Biochemist: The target is thioredoxin from Bacillota: MLKHIENTNEFLEATKGKKALVDFFAVWCGPCNALGPILEKIASEHEGIDIIKVDVDKAPEIAAKYGIQSIPTLILFEDGKAIDMRVGYLPEDSLLRFAKLK

The starting binder is a 124-residue nanobody: QVQLQESGGGLVQAGESLRLSCAASGGTSSLKRMGWFRQAPGKEREFVASISVKYGGTYAMDFVKGRFTISRDNSKNTLYLQMNSLKPEDTAVYYCAASDTYPNNYDEEEYDYWGQGTQVTVSS

Predicted complex (target, then binder):
Amino acid sequence: MLKHIENTNEFLEATKGKKALVDFFAVWCGPCNALGPILEKIASEHEGIDIIKVDVDKAPEIAAKYGIQSIPTLILFEDGKAIDMRVGYLPEDSLLRFAKLK
Amino acid sequence: QVQLQESGGGLVQAGESLRLSCAASGGTSSLKRMGWFRQAPGKEREFVASISVKYGGTYAMDFVKGRFTISRDNSKNTLYLQMNSLKPEDTAVYYCAASDTYPNNYDEEEYDYWGQGTQVTVSS
């Protein structure tokens, strides 16, 4: 499942689950836009992960809480904890490995 | 086991500078985020600044932005807080904290390791 999150309460609820992949992005960011279709494909093909999109211009408070300085930034949540972070674009194969889906 | 030891605190006059250090030892290869918190007399402990170990990205609270700079020396596993233009309201015990995860900066409960603190006192 893929969700766009715009506030802290939605973010907390969306990241509580067993596994969530958070993508911090902005609409003006070229590499972010390249990552979008890959994330949509993963969301459609994998049931064991929630894909959470956070627009840093719409939800700057969330970006600040996690110290986001560059976009795209990916954070892997497991059982509500942010266990790993990756700055920059990843192709699908690397993204699946980062999310522990392969 | 990760151990954190702060140093560099002391008494200074308003407008002066101090540099705090935090030496990390033990199983430090798992550390992903390090940061500084502070606790003023009669107040709750509050987040000051953090740095990503791998990526070097930093974040600091608005009340210290432009005055405090967090940095880290990878070769020495040492975290620094350069505090410039100190004010009496900066008086606090400063704590080094670290995590094996990427915690919410503000949430001290998400940080795994803590030092014992170093006192900074700023007189007017």
């Amino acid at each position: 499942m893929l969700k766009h999150i715009e506030n802290t309460n939605e973010f907390l609820e969306a990241t509580k689950g067993k596994k969530a992949l958070v993508d911090f992005f902005a609409v003006w960011c070229g590499p972010c836009n390249a990552l979008g279709p890959i994330l949509e494909k993963i969301a459609s093909e994998h049931e064991g992960i929630d894909i959470i999109k956070v627009d840093v211009d719409k939800a700057p408070e969330i970006a600040a809480k996690y110290g986001i300085q560059s976009i795209p930034t990916l954070i892997l949540f497991e059982d509500g904890k942010a266990i790993d972070m990756r700055v920059g674009y990843l192709p699908e194969d690397s993204l699946l490995r980062f999310a522990k889906l392969k | 086991q990760v151990q954190l030891q702060e140093s560099g605190g002391g008494l200074v006059q308003a407008g002066e500078s101090l540099r705090l250090s935090c030496a990390a030892s033990g199983g430090t290869s798992s550390l992903k985020r390090m940061g500084w918190f502070r606790q003023a007399p009669g107040k709750e402990r509050e987040f000051v600044a953090s740095i990503s170990v791998k990526y070097g990205g930093t974040y600091a609270m608005d009340f210290v932005k432009g005055r405090f700079t967090i940095s880290r020396d990878n070769s020495k596993n040492t975290l620094y807080l350069q505090m410039n233009s100190l004010k009496p309201e900066d008086t606090a015990v400063y704590y080094c904290a670290a995590s094996d995860t990427y915690p919410n900066n503000y949430d001290e409960e998400e940080y795994d390791y803590w030092g014992q603190g170093t006192q900074v006192t700023v007189s007017s």

Where do they meet?

Structural biologist: The site spans target A64, K65 and Y66 in a helix, G67 and Q69 in a loop, and I75 and A82 through V87 in strands. The binder reaches it with all three binding loops, CDR1, CDR2 and CDR3. Numbering is sequential along each chain, not an antibody scheme. All structures and effects on binding here are computed, not measured.

Biochemist: Would mutating the binder's Y to W at position 55 help or hurt the interaction?

Structural biologist: Hurt, by prediction. In CDR2, Y55 lies against target M85, R86 and V87 and hydrogen-bonds to the M85 backbone. The larger ring may fit awkwardly here, but the candidate cannot be placed reliably, so its contacts are unknown. The starting design remains our template, the best so far.

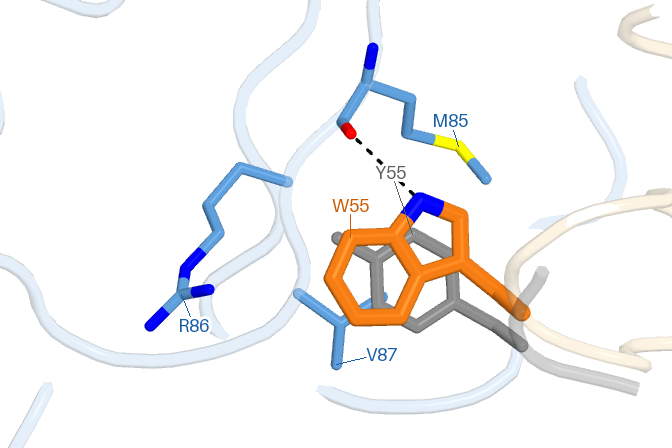
Y to W at position 55 beside target M85, R86 and V87, with the old side chain gray, the new one orange and target residues blue. These views use one predicted model apiece and draw its polar contacts as dashes; a bond that most other predictions lack is treated as absent in the text.

Biochemist: Would R to I at position 33, with D to A at position 100, tighten or loosen the grip?

Structural biologist: Loosen it greatly, the prediction says. R33 in CDR1 hydrogen-bonds to the backbone of target Y66, which isoleucine's side chain cannot do. D100 in CDR3 has no consistent target contact. That makes losing arginine the likelier cause, but the mutations come together and the resulting pose is uncertain.

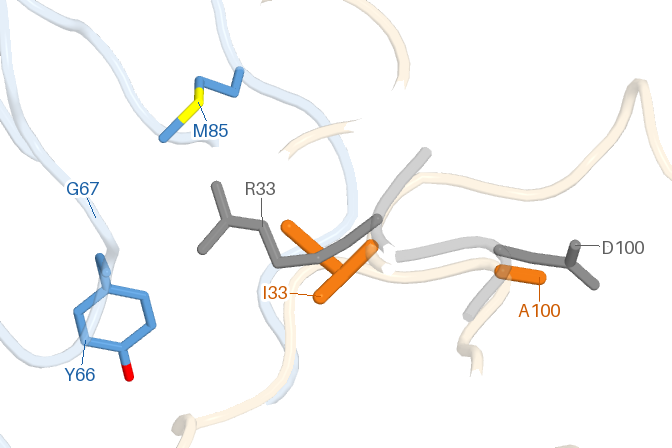
R to I at position 33 and D to A at position 100, with target Y66, G67 and M85.

Biochemist: I need a binder at least as good as the template. Does R to E at position 33 clear that bar?

Structural biologist: No, it is predicted to fall far short, and no trustworthy pose emerges. Glutamate is shorter, oppositely charged and unable to donate a hydrogen bond, so it probably cannot replace arginine at the target's Y66 backbone.

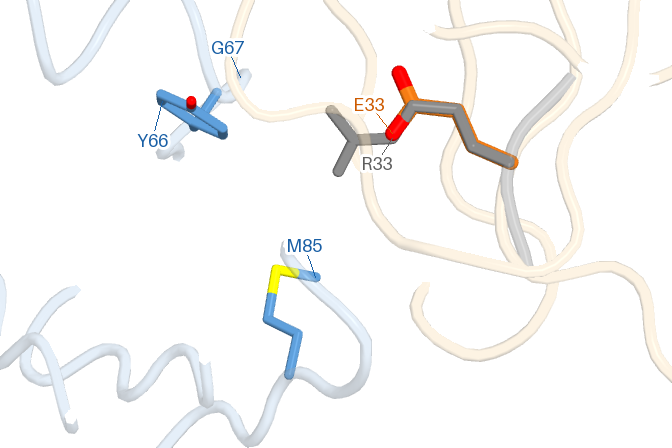
R to E at position 33, laid onto the template's pose, with target Y66, G67 and M85.

Biochemist: Verdict on K to T at position 32?

Structural biologist: Detrimental to predicted binding. K32 in CDR1 hydrogen-bonds to the backbone of target I83. Threonine may be too short to reach it, though the modelled complex is too uncertain to tell.

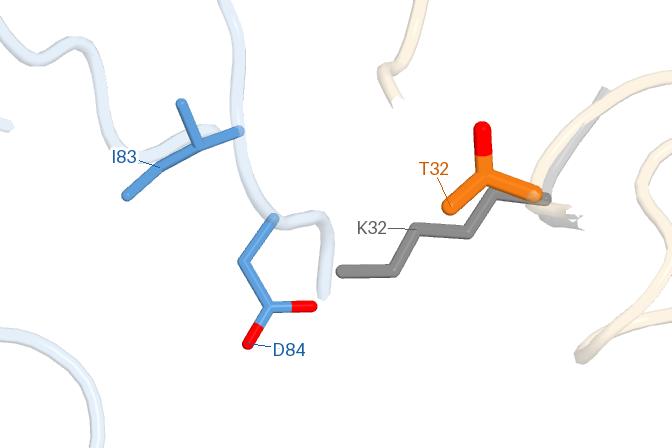
K to T at position 32, near target I83 and D84.

Biochemist: Would T to Q at position 58 help or hurt?

Structural biologist: It is expected to hurt. T58 in CDR2 bonds to target Q69 through its own backbone, which glutamine could also do. With no dependable placement for the candidate, the contacts leave this loss unexplained.

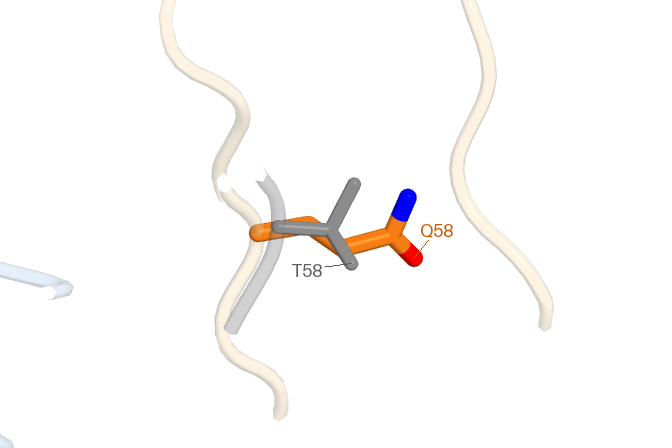
T to Q at position 58, with no target residue close enough to draw.

Biochemist: Would Y to K at position 106 tighten or loosen the hold?

Structural biologist: Loosen it sharply, as modelled. Y106 in CDR3 rests against target K65. An aromatic ring suits lysine's long hydrocarbon stem and positive tip, whereas another lysine could repel it. That is inference, since the new pose is unresolved.

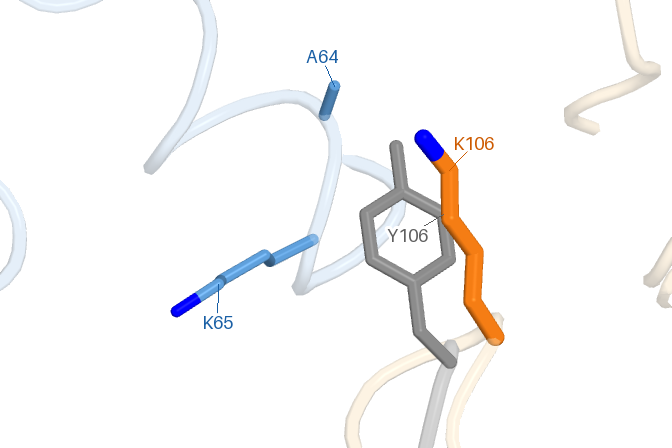
Y to K at position 106, beside target A64 and K65.

Biochemist: Does N to D at position 104, with Y to D at position 106, at least match the template?

Structural biologist: No, its computed binding is far weaker. Binder N104 sits against target K65 and Y66, and binder Y106 against that same lysine. Acids near lysine might seem attractive, but they are costly to bury, and the ring is gone. The candidate has no reliable pose, and neither mutation can be blamed alone.

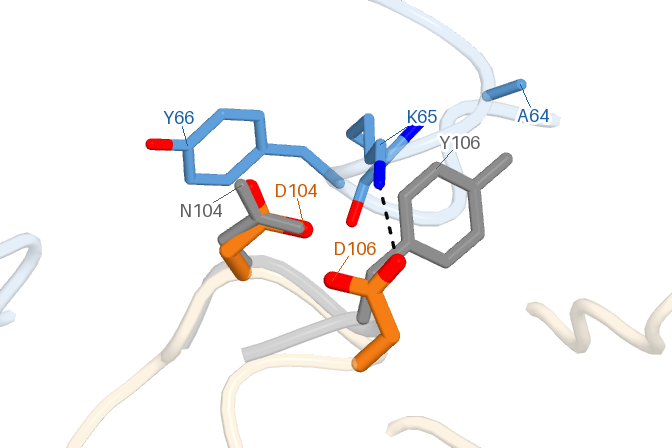
N to D at position 104 and Y to D at position 106, with target A64, K65 and Y66.

Biochemist: Your verdict on Y to M at position 102 plus N to Y at position 105?

Structural biologist: Strongly detrimental, by prediction. In CDR3, Y102 pairs backbones with target A82 and covers target D84 and M85. Binder N105 bonds to the backbones of target A64 and K65 and leans on that lysine. Losing one ring or crowding in another could be responsible, but the new contacts cannot be assigned.

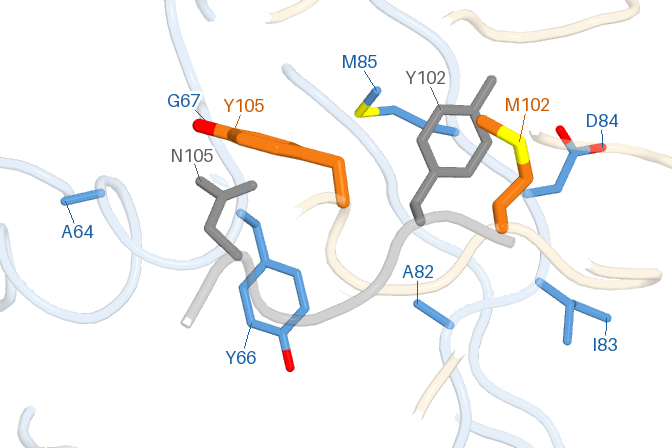
Y to M at position 102 and N to Y at position 105, with target A64, Y66, G67 and A82 through M85.

Biochemist: Does P to L at position 103 help or hurt?

Structural biologist: It hurts predicted binding badly. Binder P103 only grazes target K65 and Y66, so lost contacts explain little. Leucine may be too bulky for this part of CDR3, although there is no firm pose to check.

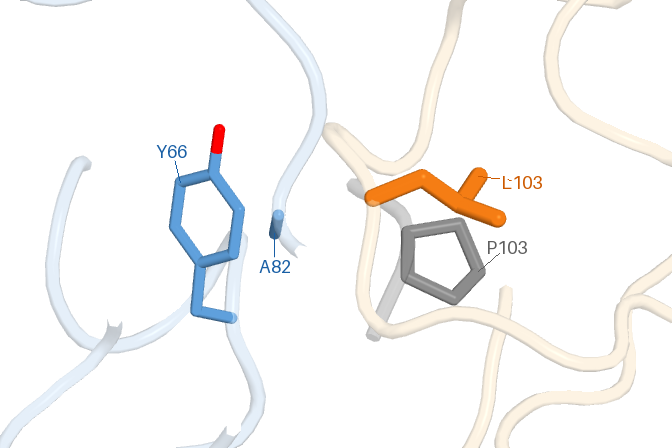
P to L at position 103, near target Y66 and A82.

Biochemist: Would S to T at position 52 tighten or loosen the grip?

Structural biologist: Tighten it, according to the prediction. S52 in CDR2 brushes target M85, while threonine brushes both M85 and G67. Binder Y102 also gains packing against target I83. The added methyl group may help settle the neighbouring loops. This candidate becomes the template.

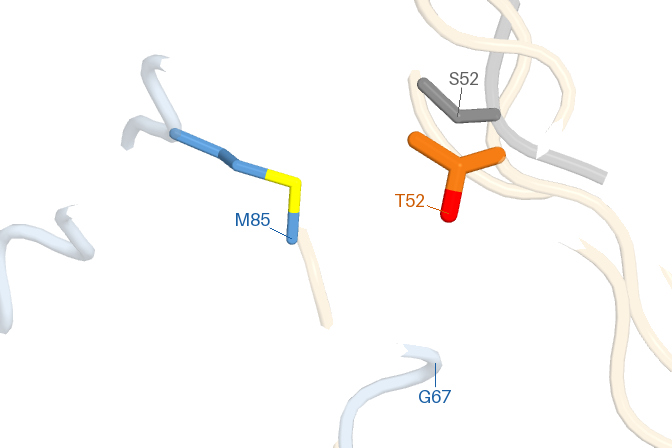
S to T at position 52, with target G67 and M85.

Biochemist: On this new template, does Y to W at position 55 clear the bar?

Structural biologist: Yes, it roughly matches it in predicted binding. Either ring lies against target M85, R86 and V87. Tyrosine now bonds to the target backbone at V87, and tryptophan does so at M85. The same mutation was harmful earlier, so its effect seems to depend on context. The template keeps tyrosine.

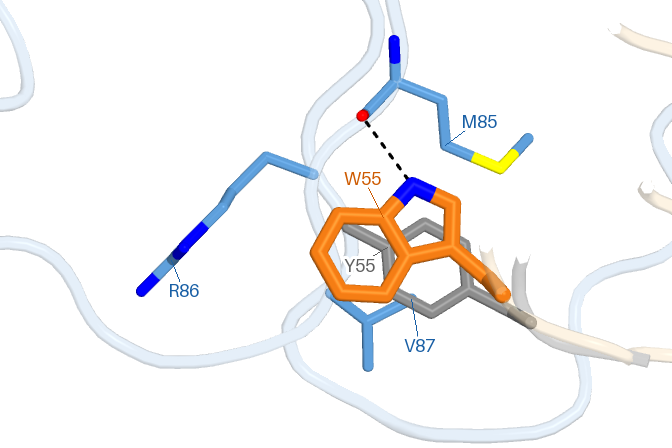
Y to W at position 55, alongside target M85, R86 and V87.

Biochemist: Verdict on Y to S at position 59 together with P to G at position 103?

Structural biologist: Beneficial, as computed. In CDR2, Y59's packing against target A64 gives way to serine's hydrogen bonds with the target backbone at A64 and G67. Binder G103 skims target K65 and Y66, as proline did, and now A82 too.

Elsewhere, binder T58 gains a bond to target Q69, and binder Y106 settles against target A64. The binder loses R33's and Y55's bonds to the target backbone, and N104's packing on target Y66. Smaller residues may let the loops reseat, but neither mutation earns separate credit. Both carry forward.

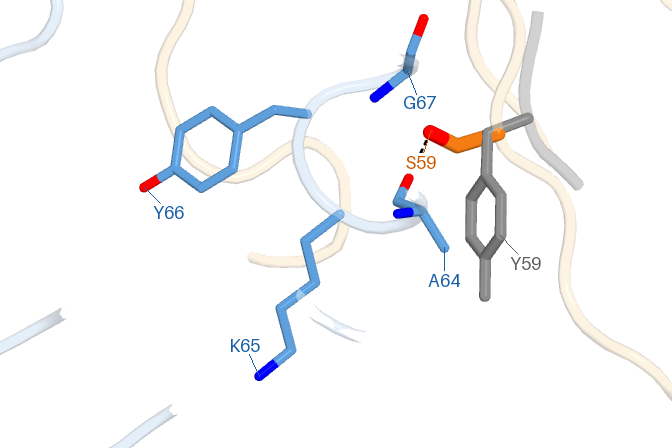
Y to S at position 59, with target A64, K65, Y66 and G67.

Biochemist: Would N to I at position 105 help or hurt?

Structural biologist: Help, by a large predicted margin. Isoleucine keeps the backbone pairing with target K65 but gives up asparagine's side-chain bond and packing there. Binder R33 and Y55 regain their bonds to the backbones of target Y66 and V87. Binder S59 switches from target A64 and G67 to Q69, while binder T58 loses its extra bond. The benefit may come from this wider rearrangement, since isoleucine itself adds no contact. This is the new template.

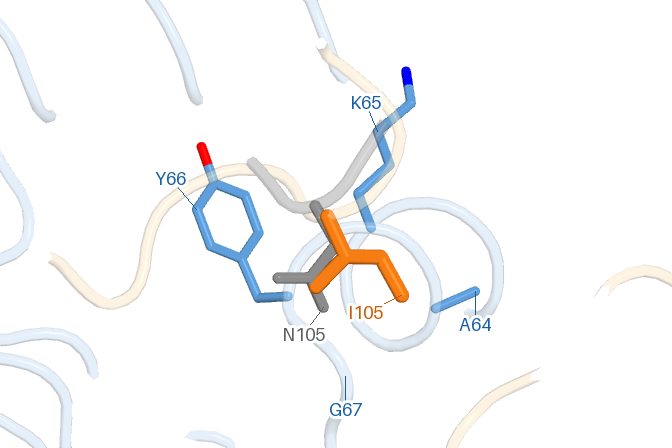
N to I at position 105, beside target A64, K65, Y66 and G67.

Biochemist: Does G to S at position 103 tighten or loosen the hold?

Structural biologist: It loosens the modelled hold. Both residues lightly touch target K65, Y66 and A82, so the contacts don't explain it. Perhaps the loop favors a conformation that glycine adopts more easily.

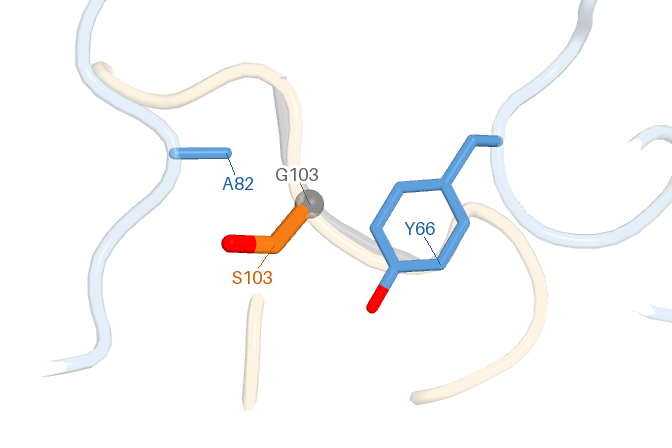
G to S at position 103, near target Y66 and A82.

Biochemist: Is a candidate with Y to E at position 55 at least as good as the template?

Structural biologist: Yes, it is predicted to be about equal. Glutamate stays against target M85 but loses tyrosine's contacts with target R86 and V87, including the hydrogen bond. Binder I105 gains packing on target K65, which may compensate. The ring seems dispensable here, though the template stays unchanged.

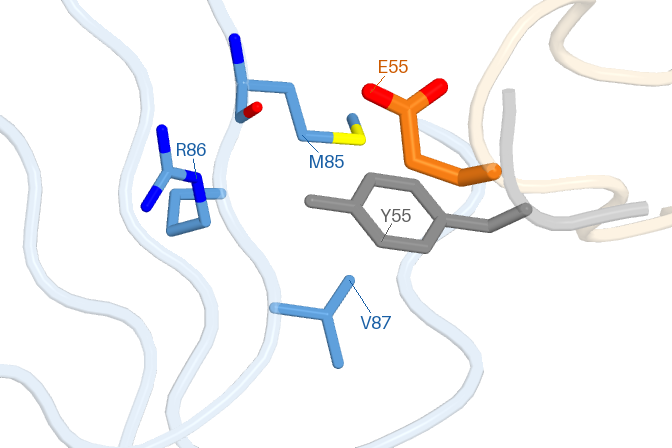
Y to E at position 55, with target M85, R86 and V87.

Biochemist: Verdict on G to S at position 57 with Y to D at position 102?

Structural biologist: Severely detrimental to expected binding. G57 in CDR2 just brushes target Q69, whereas binder Y102 pairs backbones with target A82 and spreads across target I83, D84 and M85. A small charged group probably replaces that broad ring poorly. Still, the candidate lacks a credible pose, and the serine could contribute.

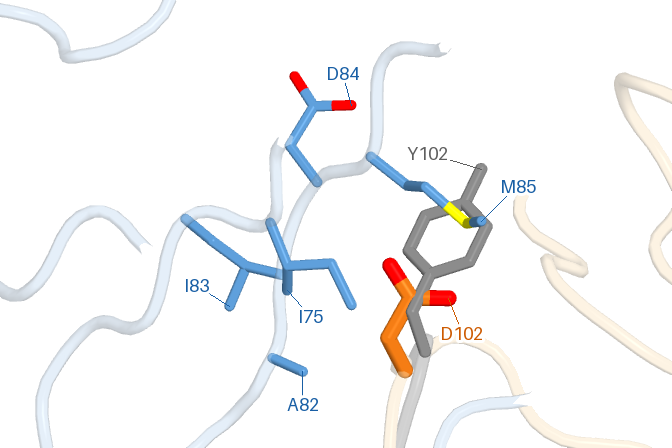
Y to D at position 102, laid onto the template's pose, with target I75 and A82 through M85.

Biochemist: Would T to L at position 58, with G to I at position 103, help or hurt?

Structural biologist: Hurt a great deal, the prediction says. Binder L58 retains the backbone bond to target Q69. Binder I103 still grazes target K65 and Y66, but no longer A82. Such small changes hardly explain the loss. Strain in CDR3 would fit the other results at position 103, but the mutations aren't separated.

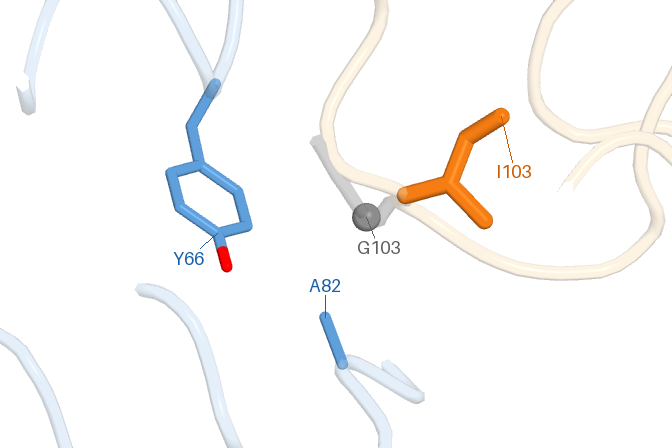
G to I at position 103, with target Y66 and A82.

Biochemist: Would R to K at position 33 tighten or loosen the grip?

Structural biologist: Loosen it drastically, as computed, leaving no convincing pose. Lysine keeps the positive charge, so charge alone seems insufficient. Bonding to the target's Y66 backbone may require arginine's reach and its flat array of hydrogen-bond donors.

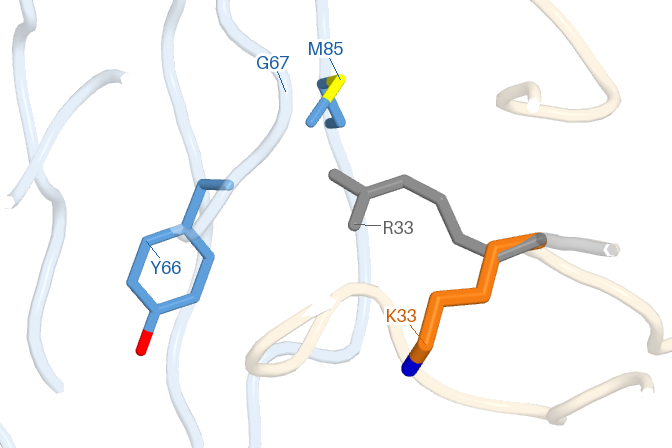
R to K at position 33, near target Y66, G67 and M85.

Biochemist: Does Y to A at position 106 clear the template's bar?

Structural biologist: No, its predicted binding falls short. Tyrosine lies against target A64 and K65, while alanine makes no lasting contact. Binder I105 picks up packing against target Y66, apparently too little to replace the ring.

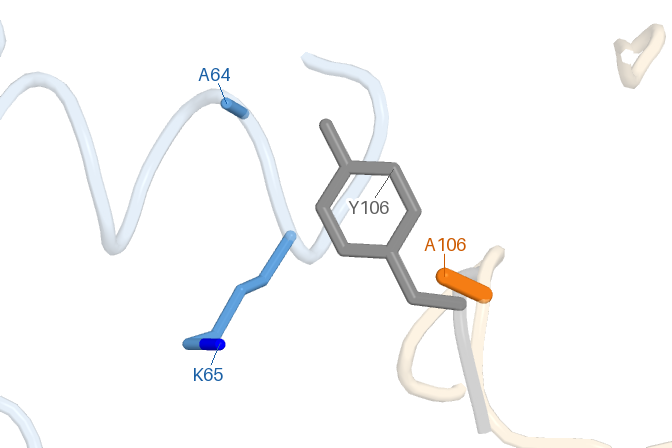
Y to A at position 106, beside target A64 and K65.

Biochemist: Which design comes out best overall?

Structural biologist: The template carrying S to T at position 52, Y to S at position 59, P to G at position 103 and N to I at position 105. Its interface is confidently modelled, and its predicted binding is far better than the starting design's.

Its sequence is: QVQLQESGGGLVQAGESLRLSCAASGGTSSLKRMGWFRQAPGKEREFVASITVKYGGTSAMDFVKGRFTISRDNSKNTLYLQMNSLKPEDTAVYYCAASDTYGNIYDEEEYDYWGQGTQVTVSS

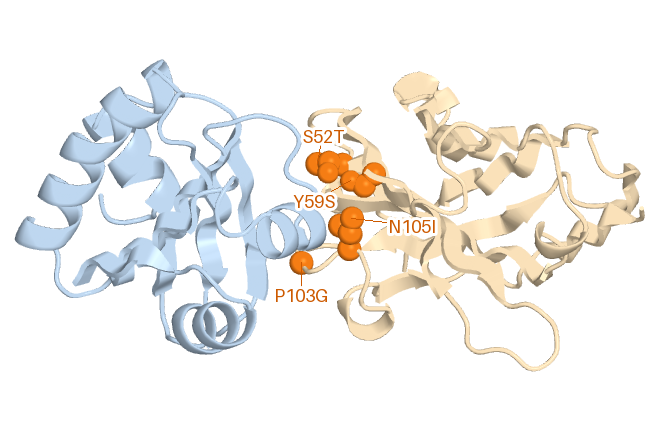
The final complex, with the target pale blue, the binder pale orange and side chains that differ from the start as orange spheres.

Biochemist: So what does this target want from a binder?

Structural biologist: The predictions favor hydrogen bonds to its exposed backbone, supported by aromatic packing. On the binder, that means arginine at 33 reaching target Y66, and tyrosine at 106 against target A64 and K65. Tyrosine at 102 along target A82 through M85 also looks important, though it changes only in paired mutations. Binder T58 and S59 hold target Q69, and binder N104 rests on target K65.

They also favor residues that may help the binder's loops settle: threonine at 52, glycine at 103 and especially isoleucine at 105, whose backbone pairs with target K65. Binder position 55 is more forgiving, accepting tryptophan or glutamate in the later templates.

They argue against replacing the binder's R33, even with lysine, putting bulk at 103, or trading the rings at 102 and 106 for small or charged side chains.